Engineer: The target is ribosomal silencing factor RsfS from Clostridiaceae.

Target sequence: MINNTMETVKIIIKAIDEKKGLDIRILDINNVSNIADFFIIAHGKSTRQVKAIADEIEKSLKEKAVLLGHKEGYRDGKWILLDYIDVVVHVFTEDERAFYGVERVWKDAKDICLDNF

Starting minibinder: QNREDRKLIAVYDKDGRIMAFVKSPRKKGAKPIAFVNLGPGEMVRIEITKEEFEKIRELAENPKNYEKAIKYLKKLVKEKQ

Analyst: All structures and outcomes here are computed predictions, not measurements.

Engineer: If the binder acquires histidine in place of Lys23, on its second strand, which way does binding move?

Analyst: Probably nowhere, so the starting design remains the baseline. Lys23 forms a salt bridge with target Asp83 and hydrogen bonds to the backbone of Ile35 and Ile85. Histidine keeps only packing against Ile35 and a hydrogen bond to Asp83. New polar contacts from binder Arg3 and Arg6 may compensate.

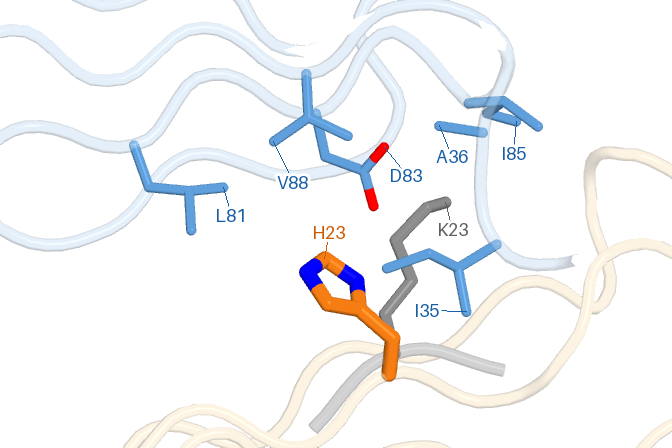
Histidine (orange) in place of Lys23 (gray), with target residues including Ile35, Asp83 and Ile85 in blue. In every panel, a dashed line is a polar contact in that particular model; some don't hold up in repeat predictions, and the text doesn't count them.

Engineer: With tyrosine in place of Phe21 on the second strand and leucine in place of Arg45 on the fourth, does binding go down?

Analyst: Yes, it is predicted to fall. Tyrosine still lies against target Trp79, Leu81 and His90, adding a hydrogen bond to His90. Leucine loses arginine's bond to the backbone of target Val105 and its salt bridge with Asp108. This variant cannot separate the two effects.

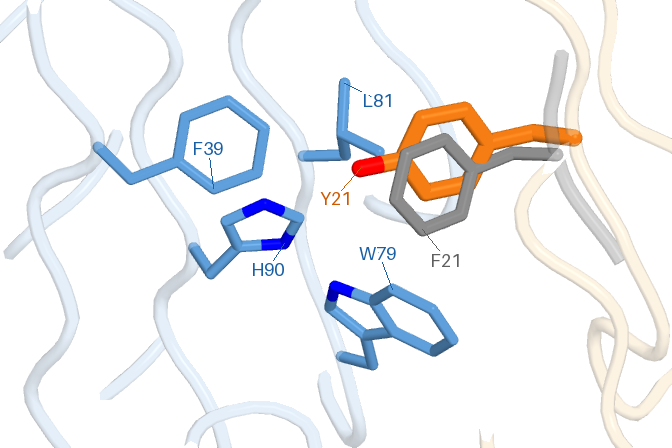
Tyrosine in place of Phe21, beside target Phe39, Trp79, Leu81 and His90.

Engineer: Does arginine in place of Lys23 make the binder stick better?

Analyst: No, predicted binding is worse. Arginine preserves lysine's polar contacts but loses touch with target Val88, while binder Phe35 leaves target Phe39. The charge is unchanged, so the broader tip may fit less well.

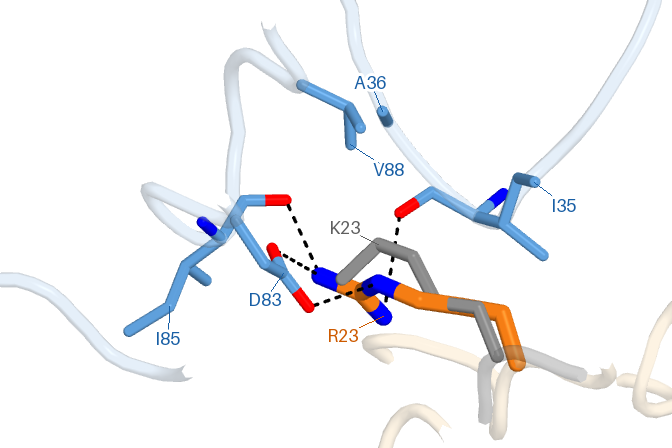
Arginine in place of Lys23, near target Ile35, Asp83, Ile85 and Val88.

Engineer: Suppose the first strand takes asparagine in place of Ala10. Where does binding go?

Analyst: Downward, most likely. Either residue touches target Glu72, but binder Tyr12 and Lys23 lose hydrogen bonds to the backbone of target Gly73 and Ile85, respectively. The larger side chain may nudge the binder's sheet out of position.

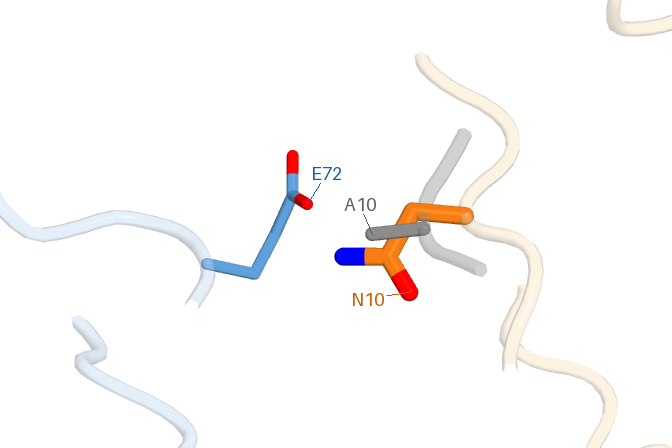
Asparagine in place of Ala10, next to target Glu72.

Engineer: Does binding drop with methionine in place of Ser24, in the loop after the second strand?

Analyst: No, it is expected to stay level, and the baseline stands. Serine only grazes target Ile35, and methionine finds no lasting partner. Binder Pro25 gains contact with Ile35, perhaps offsetting lost hydrogen bonds to the target backbone at Asn34 and Ile35.

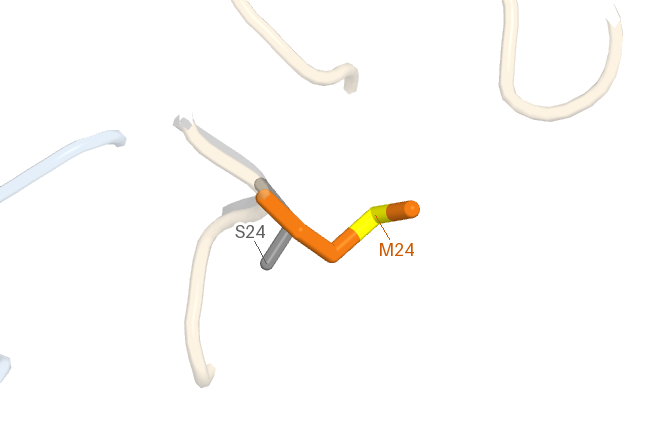
Methionine in place of Ser24, with no target residue near enough to draw.

Engineer: Does methionine in place of Phe21 improve the grip?

Analyst: No, modelled binding weakens. Methionine reaches target Trp79 and Leu81 but misses His90, and binder Leu8 and Lys23 stop packing against target Asp83. A flat, rigid ring probably fills this partly aromatic patch better than a flexible chain.

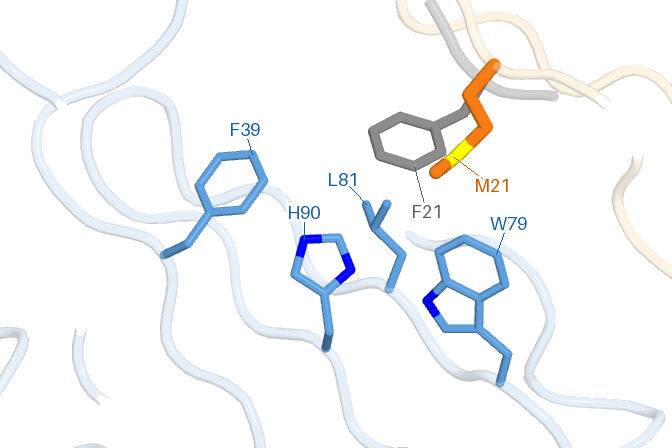
Methionine in place of Phe21, facing target Phe39, Trp79, Leu81 and His90.

Engineer: If the binder's second helix gets lysine in place of Pro63, which direction does binding take?

Analyst: It is predicted to stay flat, so the mutation is not kept. Neither residue makes a stable contact with the target, and the other contacts are unchanged.

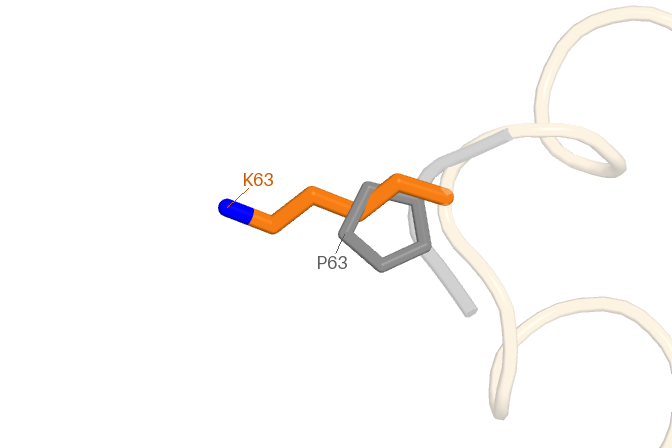
Lysine in place of Pro63, with no target residue close enough to show.

Engineer: With aspartate in place of Ala10 and valine in place of Phe21, does binding fall?

Analyst: Yes, predicted binding falls sharply, and the binder's placement is too uncertain to read contacts from. Aspartate might repel target Glu72, which alanine touches, and valine might leave a gap against Trp79, Leu81 and His90. Neither explanation is isolated here.

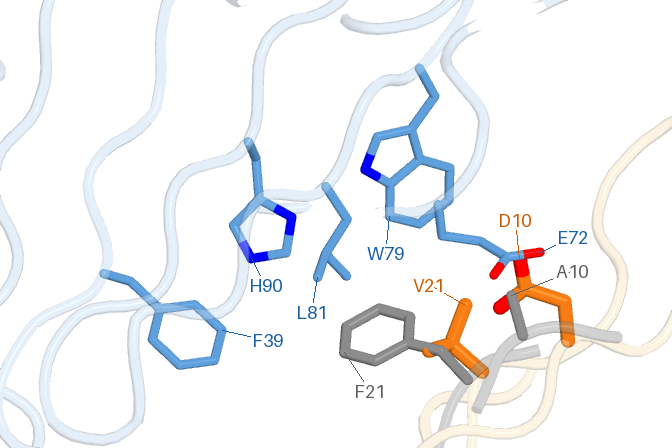
Valine in place of Phe21 and aspartate in place of Ala10, with target Glu72, Trp79, Leu81 and His90.

Engineer: Does leucine in place of Lys23 help the binder stick?

Analyst: Yes, predicted binding improves, and this becomes the baseline. Of lysine's contacts, leucine keeps only the packing against target Ile35. Binder Arg6 takes over the salt bridge with target Asp83 and the bonds to the backbone of Ile35 and Ile85. The gain may come from giving Ile35 a nonpolar neighbour while those polar groups stay satisfied.

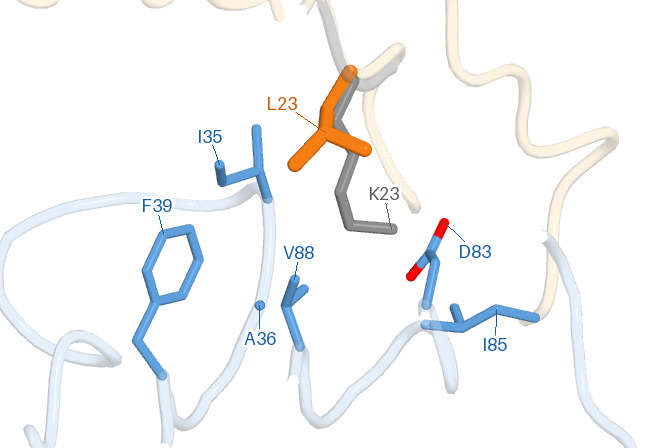
Leucine in place of Lys23, near target Ile35, Phe39, Asp83 and Ile85.

Engineer: Say this baseline acquires tyrosine in place of Phe35, on the third strand. How does binding move?

Analyst: It is expected to go down. The ring still meets target Phe39, Val105 and Trp106, but no longer Ile35. The added hydroxyl may be hard to accommodate among these hydrophobic side chains.

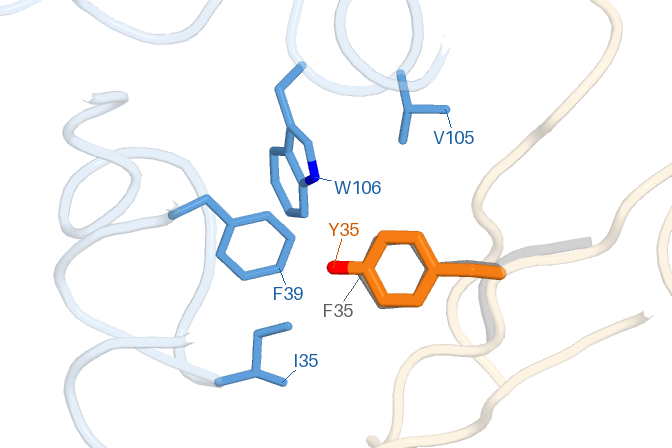
Tyrosine in place of Phe35, among target Ile35, Phe39, Val105 and Trp106.

Engineer: Does binding decline with leucine in place of Arg45 on its own?

Analyst: Yes, the prediction is weaker binding. Both residues rest against target Val105 and Trp106, but leucine's side chain cannot hydrogen bond to the Val105 backbone as arginine does. Packing alone seems insufficient here.

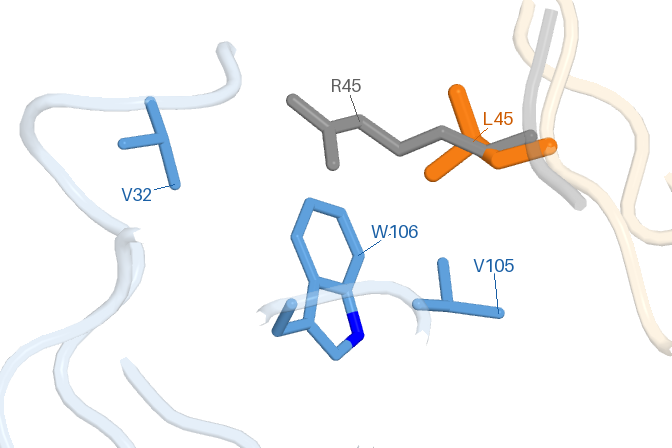
Leucine in place of Arg45, beside target Val32, Val105 and Trp106.

Engineer: Does arginine in place of Pro40, in the loop after the third strand, tighten binding?

Analyst: No, computed binding stays roughly where it is, and proline remains. Proline sits against target Phe99, whereas arginine only brushes it. The contacts don't explain why that costs so little.

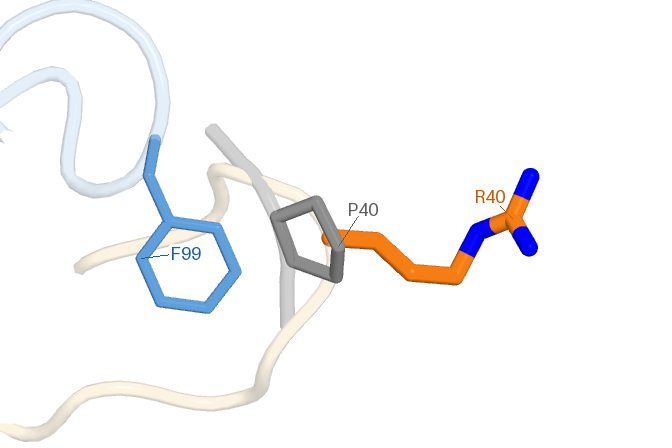
Arginine in place of Pro40, near target Phe99.

Engineer: Imagine histidine in place of Leu23, together with lysine in place of Arg26 in the following loop. Which way does binding go?

Analyst: Steeply downward, the predictions say. Histidine keeps leucine's contact with target Ile35 and adds Val88. Lysine retains the salt bridges with target Asp37 and Asp86, but loses arginine's side-chain hydrogen bonds to the backbone of Asn34 and Ala36, along with its packing against Ile85 and Asp86. A new bond between its backbone and that of Asn34 apparently cannot compensate. Losing arginine's several hydrogen bond donors may matter, as may losing the nonpolar leucine.

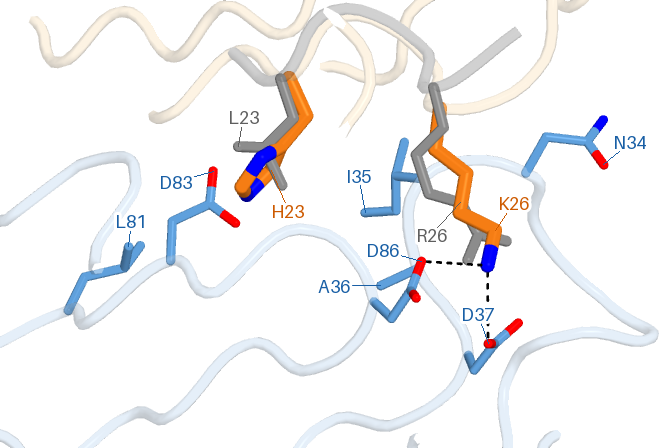
Lysine in place of Arg26 and histidine in place of Leu23, near target Asn34, Ile35, Ala36, Asp37 and Asp86.

Engineer: With threonine in place of Lys27, in that same loop, and histidine in place of Phe35, does binding go down?

Analyst: No, it is predicted to rise instead, and both mutations join the baseline. Lys27 has no regular partner, while threonine hydrogen bonds to target Asn34 through its backbone and side chain. Histidine gives up phenylalanine's contacts with target Ile35, Phe39 and Val105, but stays against Trp106 and hydrogen bonds to it.

Binder Leu23 now reaches target Phe39, binder Ile33 meets target Trp106, and binder Arg26 bonds to target Asn30. The new hydrogen bonds and repacking may outweigh the losses, though neither mutation can be credited alone.

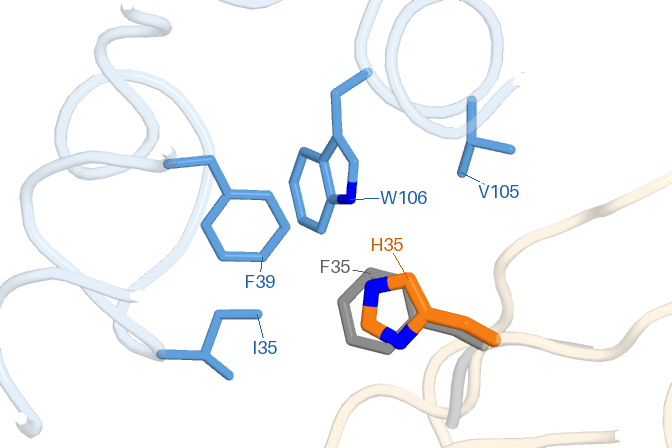
Histidine in place of Phe35, beside target Ile35, Phe39, Val105 and Trp106.

Engineer: Do alanine in place of Leu8 on the first strand and leucine in place of Ile33 on the third make the binder hold better?

Analyst: No, modelled binding is about the same, so neither is kept. Leu8 touches target His70, Glu72, Leu81 and Asp83, while the shorter alanine reaches only His70. At binder position 33, leucine meets target Ile35 and Trp106 just as isoleucine does. The contacts leave it unclear why the lost packing is tolerated.

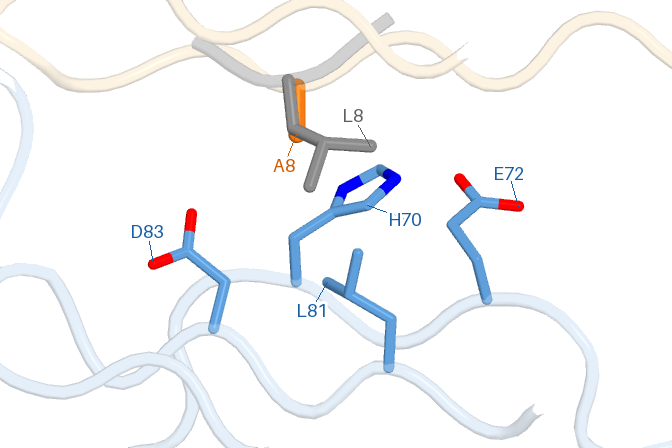
Alanine in place of Leu8, facing target His70, Glu72, Leu81 and Asp83.

Engineer: If the third strand acquires leucine in place of Asn37, where does binding head?

Analyst: It is expected to go up, and this variant becomes the baseline. Asparagine touches only target Tyr100, whereas leucine lies against both Phe99 and Tyr100. A nonpolar side chain probably suits these two aromatic rings better than an amide does.

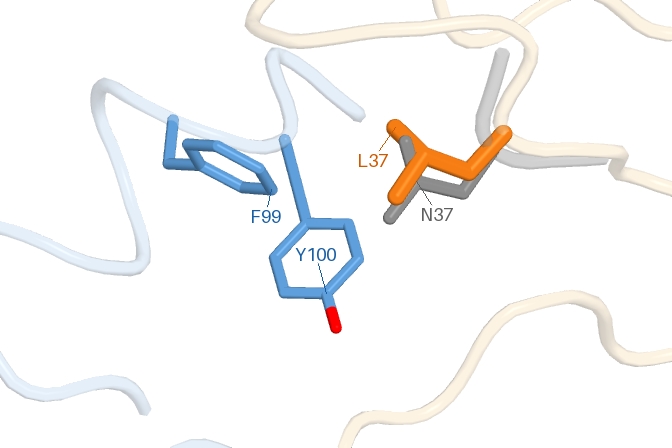
Leucine in place of Asn37, next to target Phe99 and Tyr100.

Engineer: With tyrosine in place of both Phe21 and Leu23, does binding decrease?

Analyst: Yes, computed binding decreases, and the baseline stands. Tyr21 keeps target Trp79 and Leu81 but trades His90 for Glu72. Tyr23 keeps target Ile35 but trades Phe39 for Val88, and binder Arg26 loses its bond to target Asn30. The bulkier, more polar side chains may shift the fit, though their separate effects are unknown.

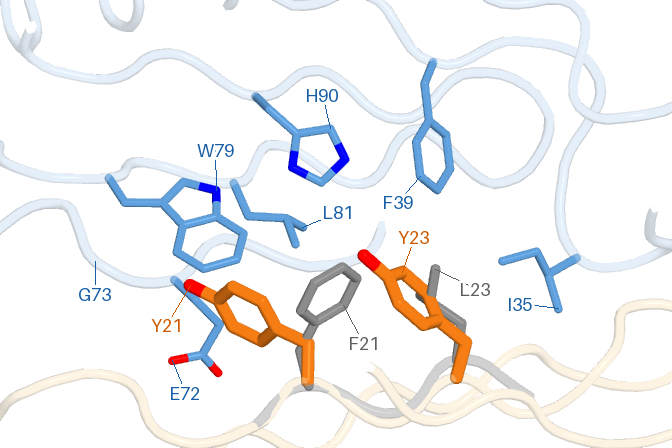
Tyrosines in place of Phe21 and Leu23, among target Ile35, Phe39, Glu72, Trp79, Leu81 and His90.

Engineer: Which design comes out best overall?

Analyst: The one with leucine in place of Lys23, threonine in place of Lys27, histidine in place of Phe35 and leucine in place of Asn37. It is predicted to bind far better than the starting design, with a confidently modelled interface, although Thr27's bonds to target Asn34 do not persist in it.

Final sequence: QNREDRKLIAVYDKDGRIMAFVLSPRTKGAKPIAHVLLGPGEMVRIEITKEEFEKIRELAENPKNYEKAIKYLKKLVKEKQ

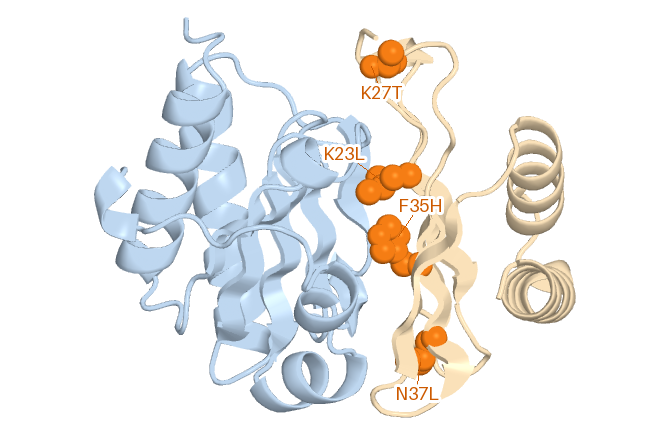
The final complex, with the target in pale blue, the binder in pale orange and the mutated side chains as orange spheres.

Engineer: What does this target want from a binder?

Analyst: The predictions favor a sheet that lays nonpolar side chains on the target's hydrophobic patches. That means phenylalanine at binder position 21 against target Trp79, Leu81 and His90, leucine at 23 against Ile35 and Phe39, and leucine at 37 against Phe99 and Tyr100. Histidine at 35, bonding to target Trp106, is favored at least when paired with threonine at 27.

Around that core, they favor arginines that reach both the target's backbone and its aspartates. Binder Arg6 pairs with target Asp83, Arg26 with Asp37 and Asp86, and Arg45 with Asp108. Position 10, beside target Glu72, appears best left as a small alanine.

The single mutations they advise against are asparagine at 10, methionine at 21, arginine at 23, tyrosine at 35 and leucine at 45. Both variants with tyrosine at 21 also lose ground, though each carries another mutation. The largest predicted losses come from aspartate at 10 with valine at 21, and from histidine at 23 with lysine at 26.